The target is ribonuclease VapC from Pseudomonadota.

Target sequence: MILVDTSVWINHMRASLPALNAQLEARNVLCHEMVIGELACGNLAARDTALRDLIALPVAATVRPKDLLQLIEGRRLMGRGIRYVDANLLGSTLAREGTTLWTHDKRLQDIAIELGIAHLEGEGV

Starting antibody Fv, with each chain numbered sequentially: VH: EVQLVESGGGLVQPGGSLRLSCAASGFTFSSYVMSWVRQAPGKGLEWVSVIYTGGKTYYADSVKGRFTISRHNSKNTLYLQMNSLRAEDTAVYYCARWSHGYLVWGQGTTVTVSS VL: DIVMTQSPSFLSASVGDRVTITCRASQGVGDLFFAWYQQKPGKAPKLLIYAANKLKSGVPSRFSGSGSGTEFTLTISSLQPEDFATYYCQQSSSPFPLTFGQGTKLEIK

In silico complex, binder last:
Amino acid sequence: MILVDTSVWINHMRASLPALNAQLEARNVLCHEMVIGELACGNLAARDTALRDLIALPVAATVRPKDLLQLIEGRRLMGRGIRYVDANLLGSTLAREGTTLWTHDKRLQDIAIELGIAHLEGEGV
Amino acid sequence: EVQLVESGGGLVQPGGSLRLSCAASGFTFSSYVMSWVRQAPGKGLEWVSVIYTGGKTYYADSVKGRFTISRHNSKNTLYLQMNSLRAEDTAVYYCARWSHGYLVWGQGTTVTVSS
Amino acid sequence: DIVMTQSPSFLSASVGDRVTITCRASQGVGDLFFAWYQQKPGKAPKLLIYAANKLKSGVPSRFSGSGSGTEFTLTISSLQPEDFATYYCQQSSSPFPLTFGQGTKLEIK
């Protein structure tokens, strides 16, 4: 399955992404509670519909703060321009086999590639 | 399915050289970190080397300066050039794909270093 | 390097027994980068448990992982004849080197 980050959702809401629609129709999309929270803190077009649809998606399990700190230290992620939400997404992806992380943030994508968990656009389901 | 098939093992004299190959299929090879792991007869597993998608490499101290890991992404092939071979390099060598904090293993190829 | 020490190194048990194998790390290991493998003679290692306690798809539910930090445990709740193998723990917390436990050979009585 594909865990979709905030940047991809924002771009989809601005201009529908055919690749994301295909994954949604295939029931291959995971959401994260922190991504829902980040989107809810912003200005959403059609807010009620957008939040309802996000909440209806399967949700990836969260990772304990202890495990995120171990990830950050062990993989030297400090100072690479990622946020706490990004670390949570990396952790939740790592904790679920066969799951990849889809992001439009280059710094997060580079880290996901290093961990073998990046969803690369242009690949089929 | 992910498949990793090693080849190029054999018998070689001490001080000799060998080049191992690993043919990969069932995944986008150029997008994954790849590794070699070896197992001496009747012994445990020992990490040998890793190559990142951008080409950065790391080696175990026991092989540094003697072994060179490389990849040819358009051929979906991982390589291990082994020079100055020693008896203690005798092992089954496994090609492995890294992701999610674990390895997906090939079948292994046997290297025997003996006079 | 992080040294991984398994105990016991050798174990003999009967079909139906509950089996426990312990792996101790010389320093703290990130749970997300801790794995257990099974290896049968003449075969490559096979992943059983990843992220310390997550069961790999297709692995029987009698296998489970637990622990955190410096001590991790693999449990087989009801030993089957096909579980005769050598078991290895592995860590990959700081990117490389990977280190493995010395292995635990499990024989069925």

All structures and binding effects here are computed, and would need experiments to confirm them.

Step 1 is light Phe33→Tyr, in CDR-L1, where the phenylalanine rests against target Leu71, Arg75, Leu94 and Leu115. The substitution is predicted to be strongly deleterious, so the starting design remains the reference, the best so far and the basis for the next step. Tyrosine keeps only the Leu71 and Arg75 contacts, suggesting that this leucine-rich surface accommodates a hydroxyl poorly.

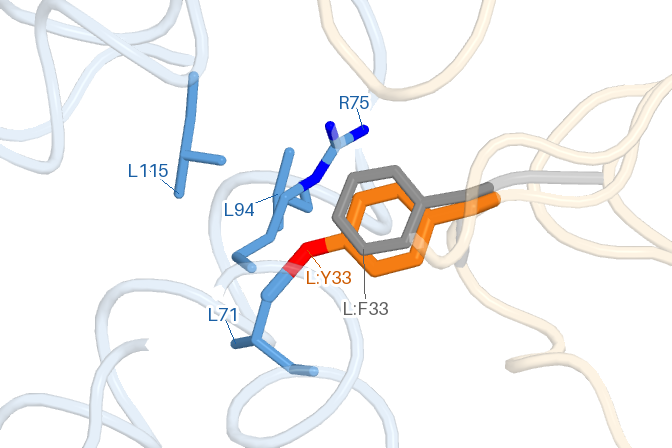
Light Phe33→Tyr beside target Leu71, Arg75, Leu94 and Leu115, with the old side chain gray, the new one orange and target residues blue. The close-ups each come from a single predicted structure, whose polar contacts are dashed; the text follows the consensus of the predictions, so the two can differ.

Step 2 combines heavy Gly54→Ser + heavy Gly101→Asn. The first glycine, in CDR-H2, makes no lasting contact; the second, in CDR-H3, grazes target Leu94. The pair is predicted to be beneficial and enters the reference. Heavy Ser54 stays unengaged, while heavy Asn101 and the light Ser92 side chain both gain hydrogen bonds to target Arg75. Giving that guanidinium group polar partners plausibly outweighs some lost packing on target Leu94, though neither substitution is tested alone.

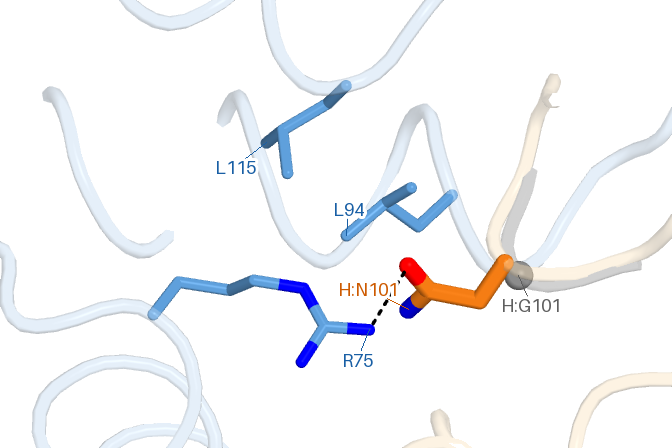
Heavy Gly101→Asn with target Arg75, Leu94 and Leu115.

Step 3 makes heavy His100→Thr + light Tyr50→Arg + light Ser93→Ala. The CDR-H3 histidine hydrogen-bonds to the backbone of target Thr93, Arg96, Thr99 and Leu115 and packs against Leu94 and Ile117. The framework tyrosine lies along target Ala95 to Glu97, and the CDR-L3 serine skims Gly74 and Arg75. The prediction is strongly deleterious. Heavy Thr100 retains the packing but none of the hydrogen bonds, and light Ala93 remains marginal. Light Arg50 gains a salt bridge to target Glu97, while light Asp31 loses one to target Arg64. Threonine's short reach is a likely culprit, although the effects cannot be separated.

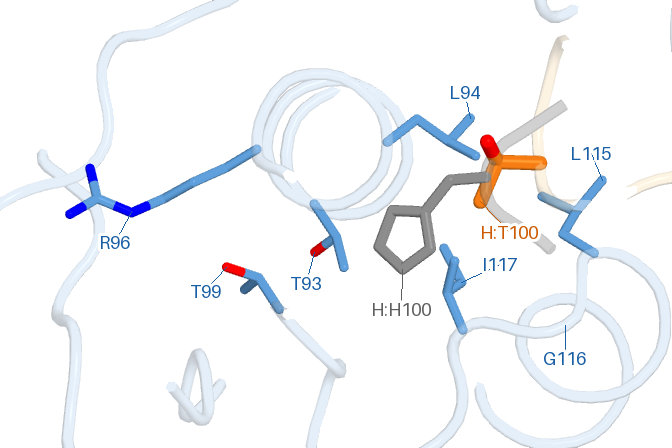
Heavy His100→Thr among target Thr93, Leu94, Arg96, Thr99 and Ile117.

Step 4, heavy His100→Tyr, changes only that histidine with its network of bonds to the target backbone. It too is predicted to be strongly deleterious. Tyrosine packs more widely, adding target Arg96 and Glu97, but keeps only the hydrogen bond to Thr99. Extra surface apparently cannot replace the geometry of a compact imidazole with two ring nitrogens.

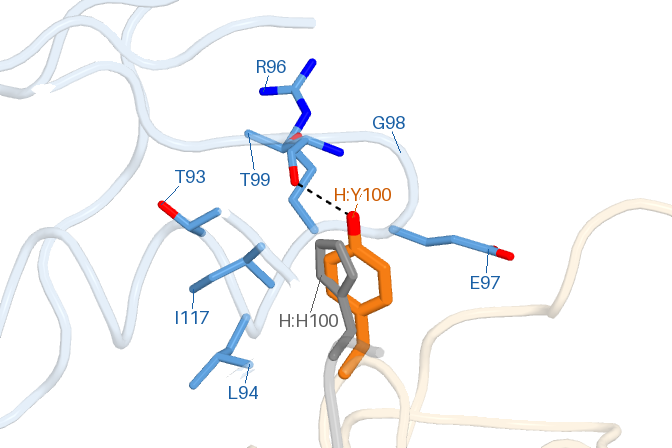
Heavy His100→Tyr with target Thr93, Leu94, Arg96, Glu97, Thr99 and Ile117.

In step 5, heavy Thr53→Val + light Gly30→Arg + light Phe33→Leu alters a CDR-H2 contact with target Ile113, a CDR-L1 glycine brushing Gln70, and the ring now lying on Gln70, Leu71, Gly74 and Arg75. The combination is predicted to be severely deleterious. No reliable bound arrangement emerges, so there are no contacts to explain why.

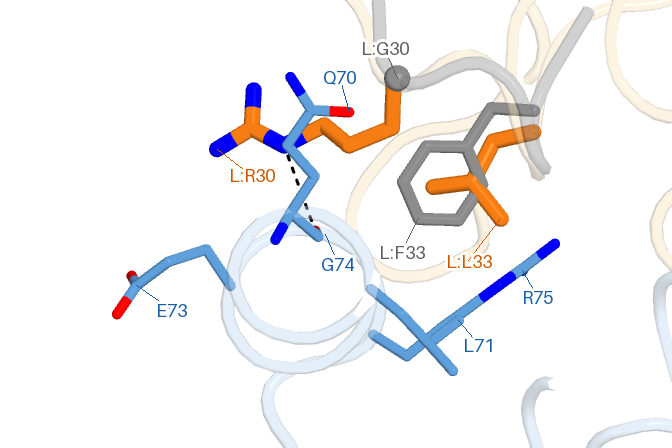
Light Gly30→Arg + light Phe33→Leu near target Gln70, Leu71, Gly74 and Arg75.

Step 6 is heavy Trp98→Asn + heavy His100→Tyr, pairing the histidine replacement with a change to a CDR-H3 tryptophan that lightly touches target Arg75 and Glu114 to Gly116. The predicted effect is again strongly deleterious. Heavy Asn98 finds no steady partner, and heavy Tyr100 hydrogen-bonds only to target Thr99. A smaller neighbor does not seem to make up for the missing histidine.

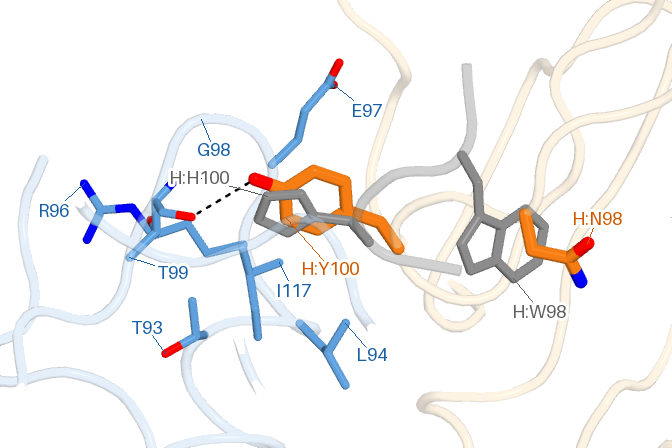
Heavy Trp98→Asn + heavy His100→Tyr with target Leu94, Glu97, Thr99 and Ile117.

Step 7 takes light Gly30→Asn alone, at the glycine that just reaches target Gln70. This is predicted to be highly deleterious, and the complex cannot be modelled with confidence. So faint a contact does not explain it; perhaps CDR-L1 needs glycine's backbone freedom or lack of bulk, which would also fit step 5.

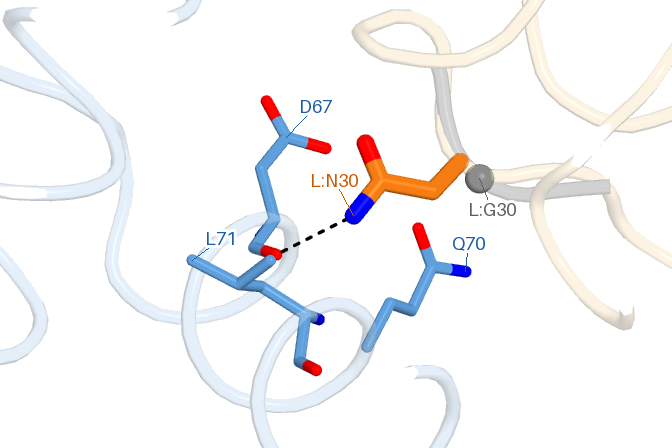
Light Gly30→Asn beside target Asp67, Gln70 and Leu71.

Step 8, light Ser57→Tyr + light Ser92→Tyr, replaces serines in CDR-L2 and CDR-L3 that hydrogen-bond through both backbone and side chain, to target Glu97 and Arg75 respectively. Together they are predicted to be strongly deleterious. The Fv's placement becomes uncertain, possibly because one or both sites need a hydroxyl held close to the backbone.

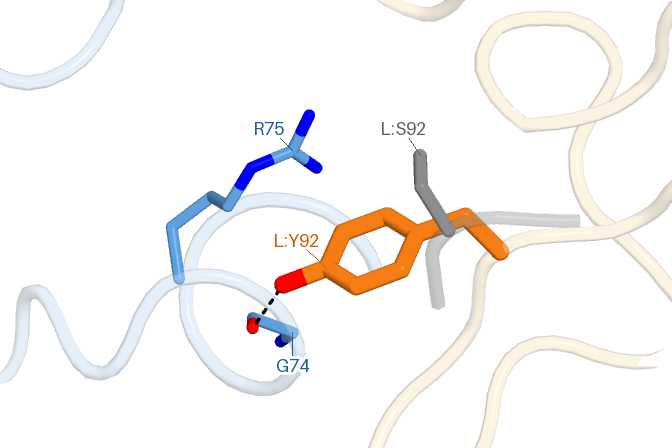
Light Ser92→Tyr with target Gly74 and Arg75.

Step 9 brings heavy Ser31→Met + heavy Asn101→Tyr + light Leu55→Lys. The CDR-H1 serine hydrogen-bonds to target Glu123 and the asparagine to Arg75, while the CDR-L2 leucine grazes Glu97. A strongly deleterious effect is predicted, with no trustworthy model of the complex. Replacing two small polar partners with bulky groups may contribute, but the cause is unresolved.

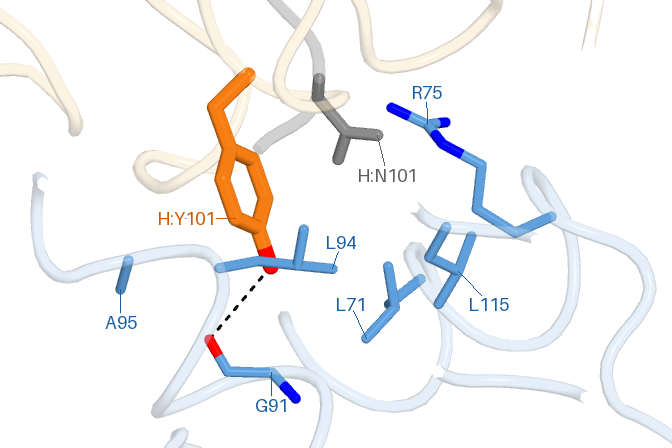
Heavy Asn101→Tyr amid target Leu71, Arg75, Leu94 and Leu115.

Step 10 is light Ser92→Trp + light Pro97→Thr, both in CDR-L3, where the serine engages target Arg75 and the proline has no regular contact. This pair is also predicted to be severely deleterious, and the binding mode is undefined. As in step 8, a large ring may crowd the serine's site, though losing proline could equally reshape the loop.

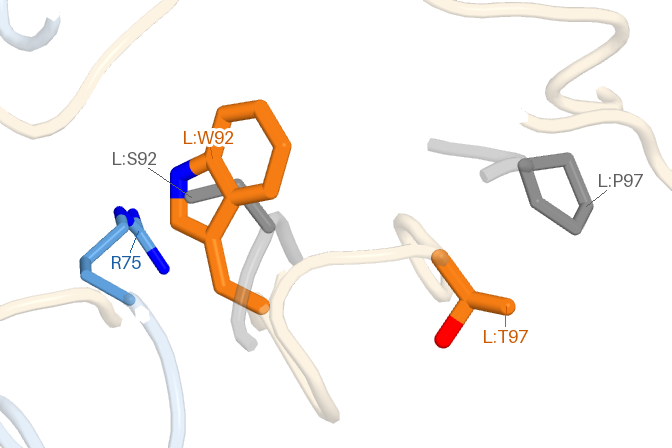
Light Ser92→Trp + light Pro97→Thr with target Arg75.

Step 11, still built on the step 2 reference, is heavy Trp98→Tyr + light Asp31→Glu + light Pro95→Asn. The tryptophan and the CDR-L3 proline both skirt target Arg75; the CDR-L1 aspartate forms a salt bridge with target Arg64, close to the like charge of Asp67. The set is predicted to be beneficial and is carried forward. Light Glu31 keeps both charge interactions, and heavy Tyr98 remains peripheral. Light Asn95 now packs against target Arg75, which also gains a hydrogen bond from the light Ser93 backbone. Fuller enclosure of the arginine is a reasonable explanation, though no single substitution can take the credit.

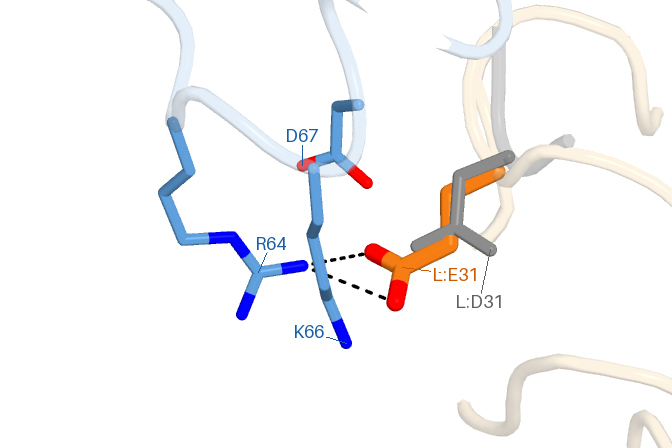
Light Asp31→Glu beside target Arg64, Lys66 and Asp67.

Step 12 makes light Leu32→Tyr + light Phe33→Met in CDR-L1. The leucine sits on target Leu71 and Ala95, and the phenylalanine spans Gln70, Leu71, Gly74 and Arg75. Against the new reference, this is predicted to be strongly deleterious. The tyrosine trades target Leu71 for Val63, and the methionine holds only Leu71. A flexible chain probably covers this helix less well than a flat ring, although the tyrosine may share the blame.

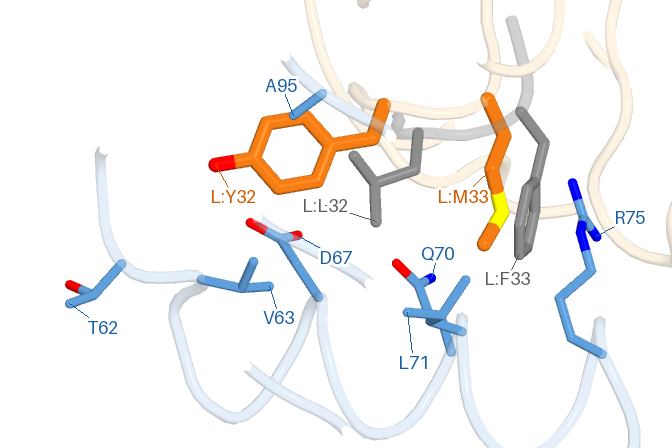
Light Leu32→Tyr + light Phe33→Met with target Val63, Gln70, Leu71, Arg75 and Ala95.

Step 13 is heavy Tyr52→Leu + heavy Ser99→Asn + light Ser93→Asn. The CDR-H2 tyrosine brushes target Glu114, the CDR-H3 serine brushes Leu115 and Gly116, and the light serine's backbone hydrogen-bonds to Arg75. The result is predicted to be deleterious, though less so than the earlier losses. Heavy Leu52 loses contact, heavy Asn99 stays marginal and light Asn93 keeps the backbone bond. Meanwhile, heavy His100 exchanges its contacts with target Thr93, Leu94 and Arg96 for ones with Arg75, Glu114 and Leu115. That indirect disturbance may account for the loss.

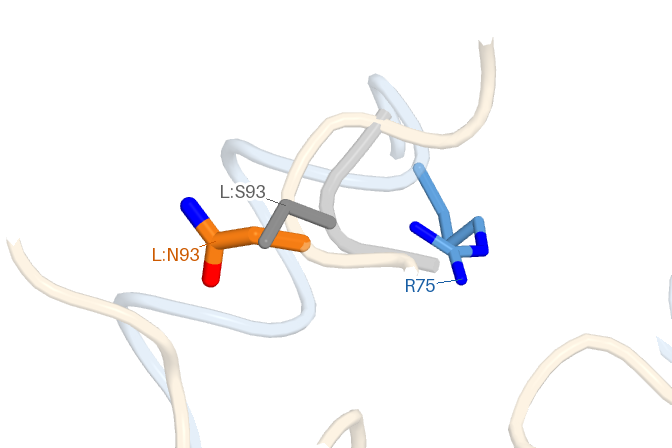
Light Ser93→Asn next to target Arg75.

Step 14 is heavy Val33→Leu, at a CDR-H1 position that just meets target Ile113 and Glu114. It is predicted to be beneficial and becomes the reference. The leucine makes only glancing contact with target Glu114, Leu115 and Gly116, which hardly explains the gain. However, light Asn95 acquires a hydrogen bond to target Arg75, so the longer side chain may adjust how the loops sit.

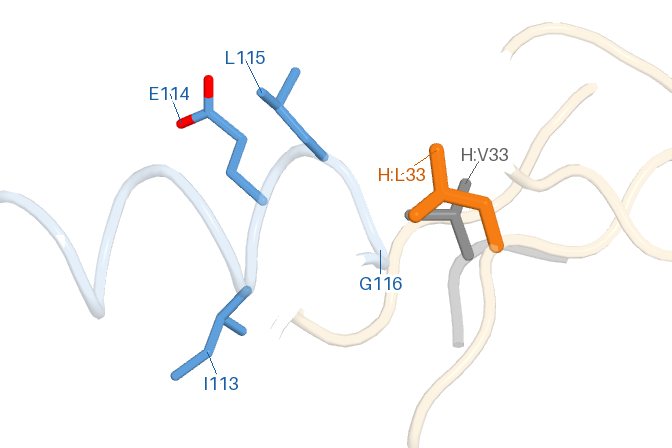
Heavy Val33→Leu with target Ile113, Glu114, Leu115 and Gly116.

The best design overall, predicted to be far better than the start, carries heavy Val33→Leu + heavy Gly54→Ser + heavy Trp98→Tyr + heavy Gly101→Asn + light Asp31→Glu + light Pro95→Asn.

Its sequence: VH: EVQLVESGGGLVQPGGSLRLSCAASGFTFSSYLMSWVRQAPGKGLEWVSVIYTSGKTYYADSVKGRFTISRHNSKNTLYLQMNSLRAEDTAVYYCARYSHNYLVWGQGTTVTVSS VL: DIVMTQSPSFLSASVGDRVTITCRASQGVGELFFAWYQQKPGKAPKLLIYAANKLKSGVPSRFSGSGSGTEFTLTISSLQPEDFATYYCQQSSSNFPLTFGQGTKLEIK

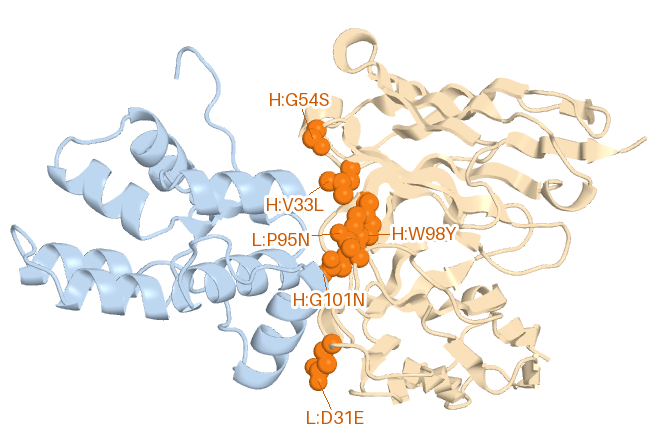
The whole final complex, with the target pale blue, the binder pale orange and side chains that differ from the start as orange spheres.

The predictions favor a binder that surrounds target Arg75 with small, neutral hydrogen-bonding groups: heavy Asn101, light Ser92, light Asn95 and the light Ser93 backbone. Every beneficial step adds a hydrogen bond to this arginine. They also favor keeping heavy His100 against the backbone of target Thr93, Arg96 and Thr99, and the nonpolar light Leu32 and Phe33 over target Leu71. Around these, an acidic side chain at light 31 pairs with target Arg64, while light Tyr50, Lys56 and Ser57 offer target Glu97 a ring, a positive charge and a hydroxyl.

The clearest things to avoid are replacing heavy His100 or light Gly30 and adding a hydroxyl to light Phe33. Bulky aromatics at the small polar sites also look unfavorable, though that evidence comes only from combined substitutions. The predicted gains come from changes at lightly engaged positions, or conservative ones, that leave the central side chains in place.